Researcher: The target is an antirestriction protein from Pseudomonadota: MASITATLVPEHQRLLITPKLFKQYFPFKIEPVVYYFARHLCKDYHGAYWHFYTLSNGGFYIAPDSAEPFSFISENGHEGQVSADAFGLVVSLYAYSHLSFSDNPELSKLCSAHYHALREFALEHGEAMAISRAID
The starting minibinder is: GPLAEFVAILEPYAKLARSPDIEDLEEAVAAAKKAIAFLKNIPKEHPDFYEKNRDDVLFLIEFAEDFLAETERRLREAKARQ

The two are predicted to dock like this:
């Protein structure tokens, strides 16, 4: 059984890697929508530095650099508390799901593929139950 | 190396491209133009690097041109709101 691994993207490689994964859509569509969901789901979120991660299955996500847990309210009203890493997974999945319905077929296809790759990683995560509840 | 210089030219301005402020958008446009010019000069200034990394250089030129076009669109919209 092959495990999916996450690799931190060094800051100086972000503009070399993110165009390959997302063309121009990362800075203009994906990243802003992730931050929107961070504010939307977590009332205490006031901004953070974010880490970028590539996955061994071709997926990608971003997560806040914080040692503190994040308290959130999912769109169906479930309250939860997760690590910063799991919070990043949740909001990245929300962003990909939202953008998979874009009228732009290239963006839609790209985000649909990334949603599924990230969901596979989320099922292996130590907080898989909390993540699953948040995205249900 | 040459790709590190591309990042150094563009990365400090990448967030400014989404700013509502005209001055920030003008800075991002200028940086994007400088990054494109730098990339297009790589075949002449760094021919061995270009031969080995042709596909990456050509892809980054396309990315930088798309980045510029979107930033210019945002700049036009910001000026129209004045």
């Amino acid at each position: 059984m092959a495990s999916i691994t996450a690799t931190l993207v060094p800051e100086h490689q972000r503009l070399l890697i993110t165009p390959k994964l997302f063309k121009q859509y990362f800075p203009f569509k994906i990243e802003p929508v992730v931050y929107y969901f961070a504010r939307h789901l977590c009332k205490d979120y006031h901004g953070a530095y974010w880490h970028f991660y590539t996955l061994s299955n071709g997926g990608f996500y971003i997560a806040p650099d914080s040692a503190e847990p994040f308290s959130f309210i999912s769109e169906n009203g479930h309250e939860g508390q997760v690590s910063a890493d799991a919070f990043g997974l949740v909001v990245s999945l929300y962003a990909y799901s939202h953008l998979s319905f874009s009228d732009n077929p290239e963006l839609s296809k790209l985000c649909s593929a990334h949603y599924h790759a990230l969901r596979e990683f989320a099922l292996e995560h130590g907080e898989a139950m909390a993540i699953s509840r948040a995205i249900d | 190396g040459p790709l590190a210089e591309f990042v150094a030219i563009l990365e400090p301005y990448a967030k400014l491209a989404r700013s509502p402020d005209i001055e920030d958008l003008e800075e991002a446009v200028a940086a994007a133009k400088k990054a494109i010019a730098f990339l297009k000069n790589i075949p002449k200034e760094h021919p061995d690097f270009y031969e080995k990394n042709r596909d990456d250089v050509l892809f980054l030129i396309e990315f930088a041109e798309d980045f510029l076009a979107e930033t210019e669109r945002r700049l036009r919209e910001a000026k129209a709101r004045q």

Modeller: Every structure and binding outcome here comes from computation, not experiment.

Researcher: With the starting binder as the template, what does E70D do?

Modeller: It ranks far worse. In the template, E70 on helix 3 lies against the target's F28, but with aspartate no reliable bound arrangement emerges. The charge is unchanged, so the loss may come from shortening the side chain by one carbon.

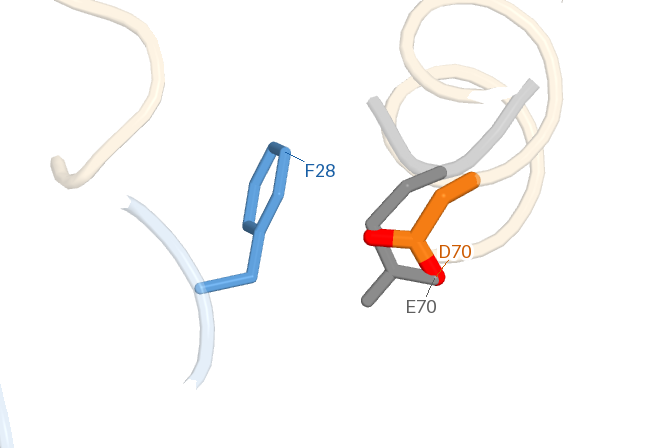
E70D overlaid on the template's pose near target F28, with the old side chain gray, the new one orange and the target residue blue. Only one of the repeated predictions is pictured each time, with dashes for its possible hydrogen bonds; a bond that most other predictions lack is treated as absent in the text.

Researcher: How about A17Y, on helix 1?

Modeller: That candidate is expected to be a much weaker binder. The binder's small A17 nestles against target F28, and with tyrosine the docking becomes uncertain. A bulky ring probably cannot fit where a methyl group sat.

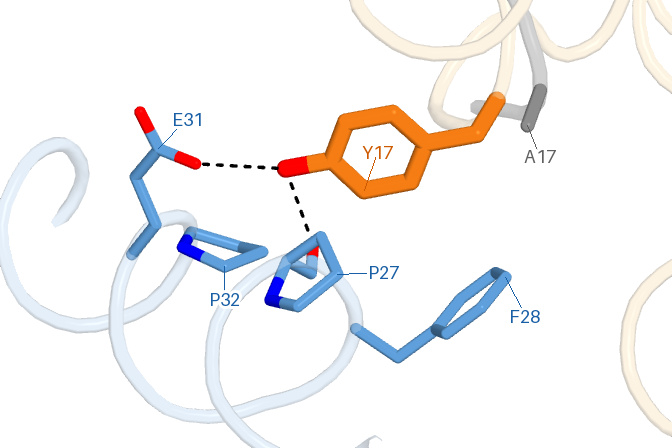
A17Y with target residues P27, F28, E31 and P32.

Researcher: What happens with E70V?

Modeller: The edit is predicted to be very harmful. Where glutamate met target F28, valine leaves the binder without a dependable placement. Valine is hydrophobic, but it is also short and branched near the backbone, which may spoil the fit.

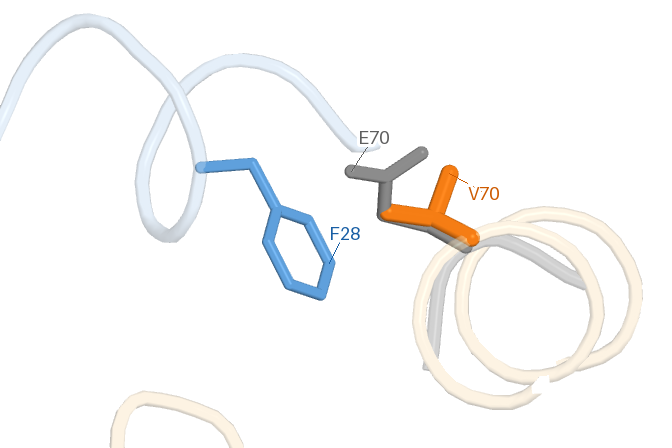
E70V superimposed on the template's pose, beside target F28.

Researcher: And F63E, on helix 3?

Modeller: It ranks much worse than the template. The binder's F63 rests on target P19, K23 and Q24, whereas the glutamate candidate has no trustworthy docked position. The ring presumably covers the proline and the carbon portions of its neighbours, a job poorly suited to a charged carboxylate.

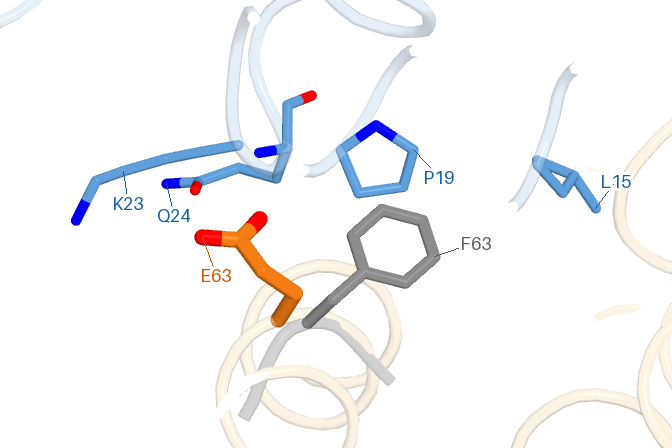
F63E laid onto the template's pose, with target L15, P19, K23 and Q24.

Researcher: How does E70I fare?

Modeller: It is predicted to bind far more weakly. The complex is too uncertain to show what replaces glutamate's contact with target F28. Isoleucine offers more nonpolar surface than valine, so greasiness alone seems insufficient, even next to an aromatic ring.

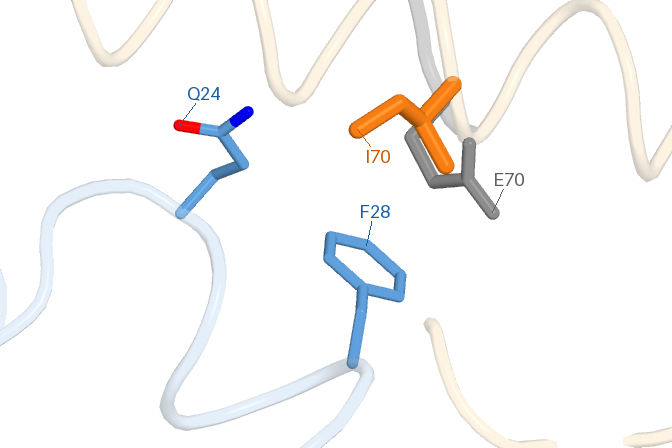
E70I overlaid on the template's pose, with target Q24 and F28.

Researcher: What about R18V, on helix 1?

Modeller: This candidate ranks far better and becomes the template. R18 made a hydrogen bond to the backbone of target P27, touched target F28 and P32, and formed a salt bridge with target E31. Valine keeps only the F28 contact. Elsewhere, binder F6 now meets target L15 and L16, and binder F63 reaches L15, while binder E11 leaves it. My inference is that a compact side chain lets the binder settle onto those leucines, outweighing the lost polar interactions.

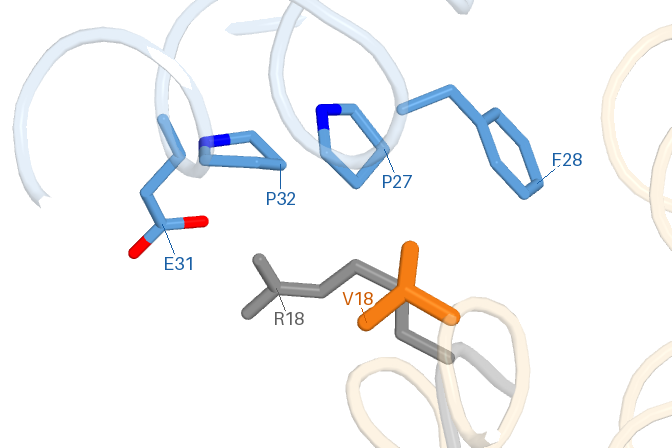
R18V with target residues P27, F28, E31 and P32.

Researcher: With R18V carried forward, what does L3A do?

Modeller: A much weaker binder is expected. L3, near the start of helix 1, leans on target L16, and alanine still touches that residue. The contact survives, but a methyl group probably buries too little of the leucine.

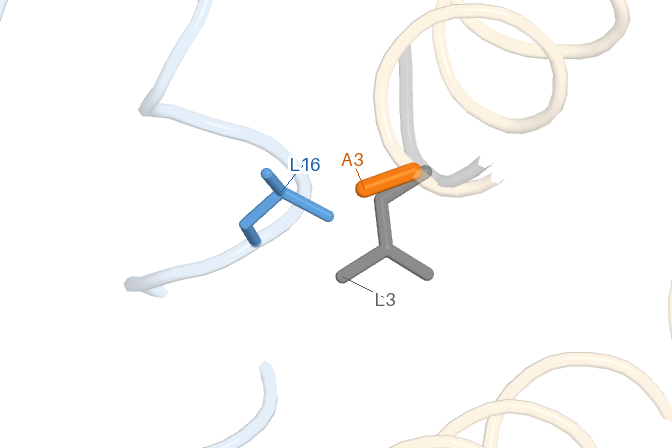
L3A beside target L16.

Researcher: How does E70L compare with this template?

Modeller: It ranks far worse. Glutamate's packing against target F28 gives way to an unresolved binding mode. Leucine is comfortable in helices, so branching near the backbone cannot explain every result here. Taken with aspartate, valine and isoleucine, it suggests that the position needs glutamate's length and charge together.

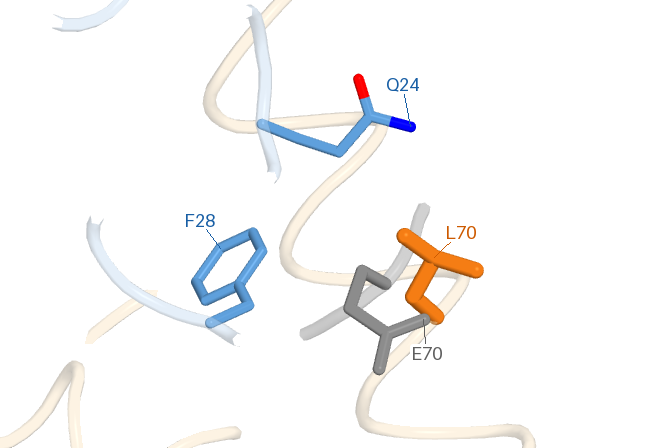
E70L with target Q24 and F28.

Researcher: What is the prediction for V7P?

Modeller: Binding is predicted to be much weaker. V7 on helix 1 sits against target L16, while proline only grazes target H12. The binder shifts, and its F6 also loses target L16. Proline lacks the backbone hydrogen a helix relies on, so it likely distorts this stretch.

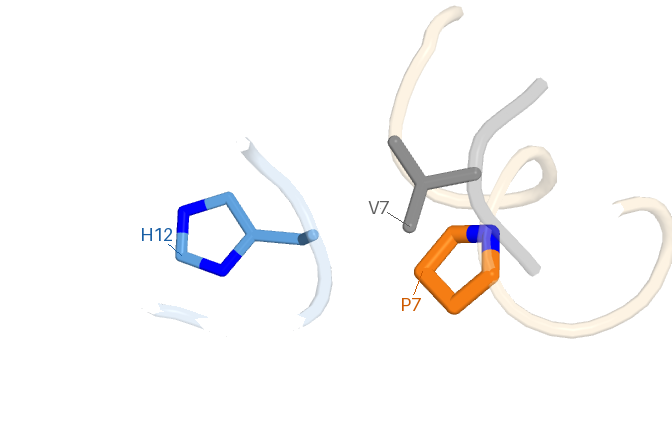
V7P near target H12, with the old binder laid onto the new pose.

Researcher: And D66Y, on helix 3?

Modeller: That edit is predicted to be very harmful. The binder's D66 contacts target Q24, and with tyrosine the binder cannot be placed with confidence. A small polar side chain may suit that glutamine better than a large ring does.

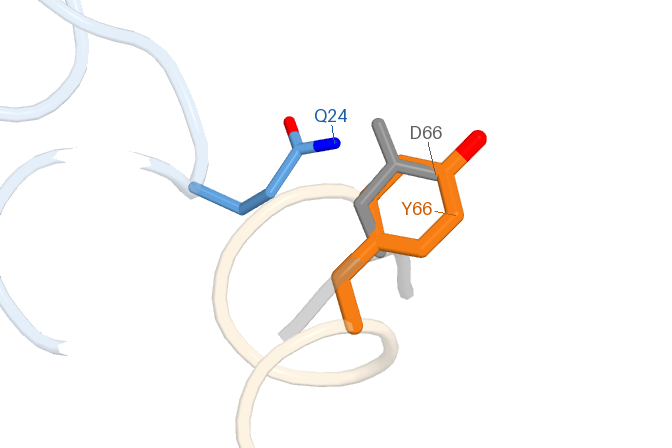
D66Y beside target Q24.

Researcher: What comes of A14V?

Modeller: It is predicted to bind more tightly, so the template is now A14V/R18V. A14 on helix 1 had no consistent contact with the target, whereas valine reaches target L15 and P27. Its extra methyl groups plausibly fill a gap between those nonpolar residues.

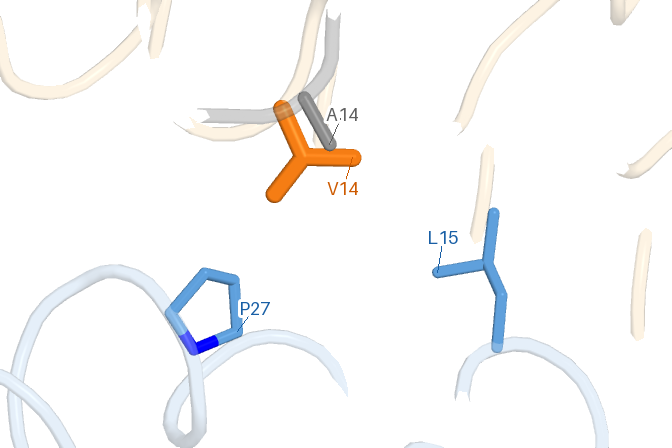
A14V with target L15 and P27.

Researcher: On that template, how does F63M do?

Modeller: It ranks far worse. Binder F63 now spans target L15, P19, K23 and Q24, and methionine yields no convincing complex. Since a flexible hydrophobic chain fares badly, as glutamate did, the ring's broad, rigid shape appears to matter.

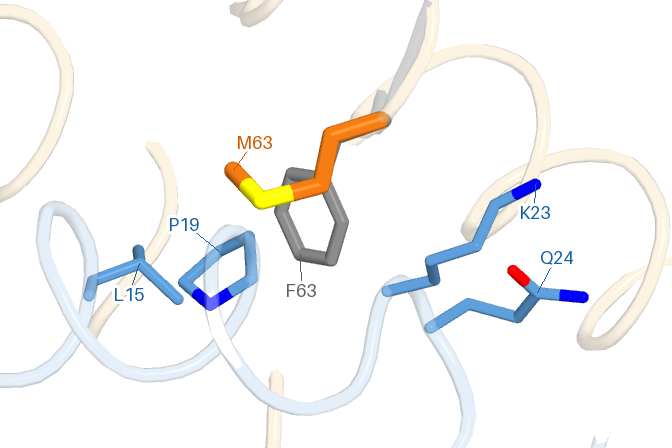
F63M superimposed on the template's pose, with target L15, P19, K23 and Q24.

Researcher: What does A17I do?

Modeller: This candidate is expected to be a far weaker binder. Alanine touched target F28, and isoleucine touches both that residue and target P27, but the binder's neighbouring V18 loses its hold on F28. As with tyrosine, crowding is the likely cause: a larger side chain can gain a contact while displacing its neighbour.

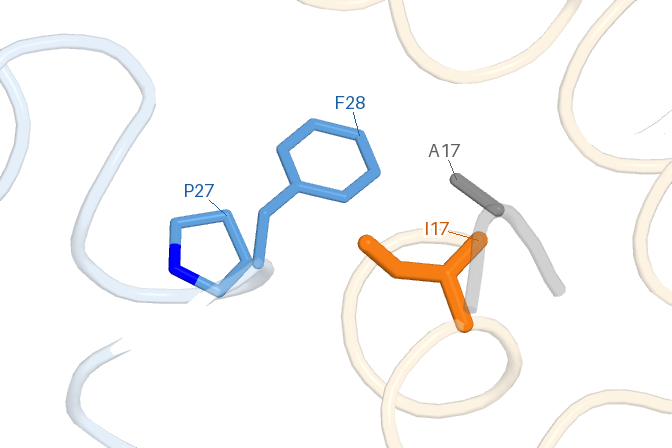
A17I with target P27 and F28.

Researcher: How about R74N, on helix 3?

Modeller: It is predicted to be harmless, ranking about the same, and the template keeps R74. Arginine lies against target F28 but also brings its positive charge near target K29. Asparagine only brushes F28, and binder F67 loses contact with target P27. Relief from charge repulsion may offset the reduced packing.

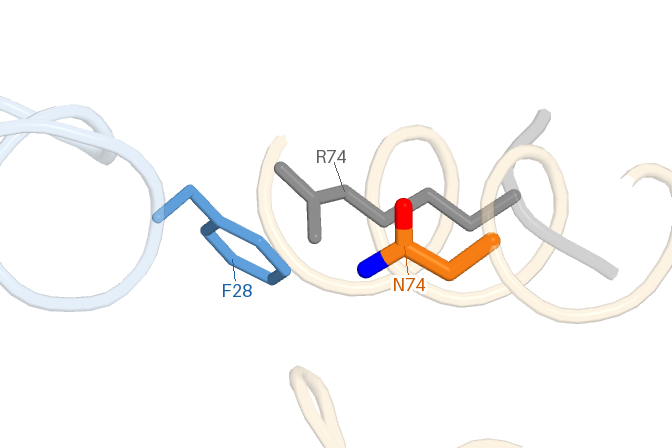
R74N beside target F28.

Researcher: What happens when D66Y is made on the A14V/R18V template?

Modeller: It ranks much worse here too. This time tyrosine is modelled against target Q24, as aspartate was, while binder F67 comes away from target P27. That same loss accompanied R74N without an evident penalty, so the contacts do not account for the drop.

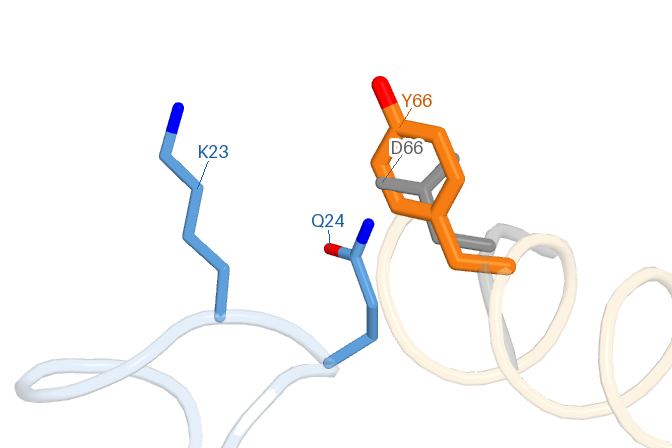
D66Y with target K23 and Q24.

Researcher: And L10A, on helix 1?

Modeller: It is predicted to bind more weakly. The binder's L10 presses against target L15, which alanine scarcely reaches. Trimming the side chain probably gives up useful hydrophobic packing between the leucines.

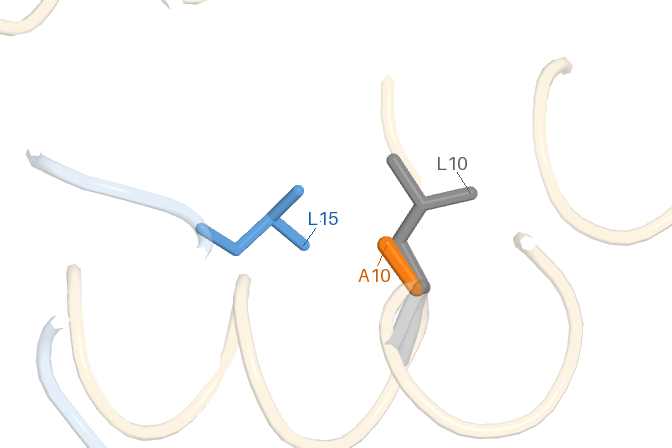
L10A beside target L15.

Researcher: Which candidate ranks best overall?

Modeller: A14V/R18V, which ranks far better than the starting binder and has a confidently predicted interface. Its sequence is: GPLAEFVAILEPYVKLAVSPDIEDLEEAVAAAKKAIAFLKNIPKEHPDFYEKNRDDVLFLIEFAEDFLAETERRLREAKARQ

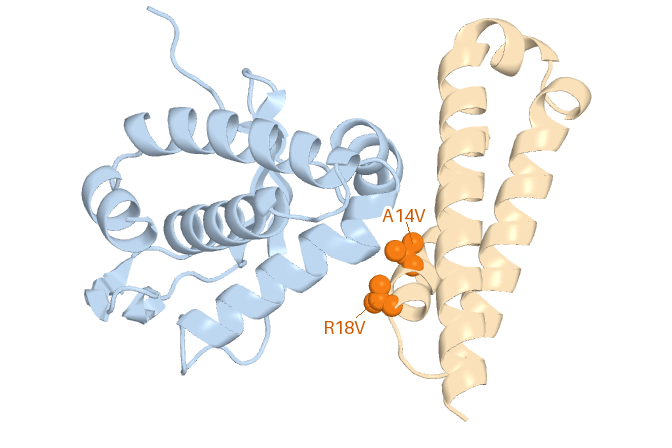
The whole final complex, with the target pale blue, the binder pale orange and the A14V/R18V side chains as orange spheres.

Researcher: What does this target want from a binder?

Modeller: The predictions favor closely fitted nonpolar packing on the target's L15, L16, P19, P27 and F28. On binder helix 1, that means leucine rather than alanine at positions 3 and 10, with F6 and V7 joining them against the target's leucines. Further along, they favor valine at 14 and 18 and a small alanine at 17.

On binder helix 3, they favor the aromatic ring of F63, aspartate over tyrosine at 66, and glutamate at 70. Position 74 accepts either arginine or asparagine. The binder's F59, L60 and F67 add modelled packing, and its D56 forms a salt bridge with target K20, though no edit tests these residues or F6.

In the binder, the predictions argue against proline at 7, bulk at 17, charged or flexible substitutes for the ring at 63, and shorter or purely hydrophobic side chains at 70. Added hydrophobic bulk is predicted to help where there appears to be room for it, as at position 14.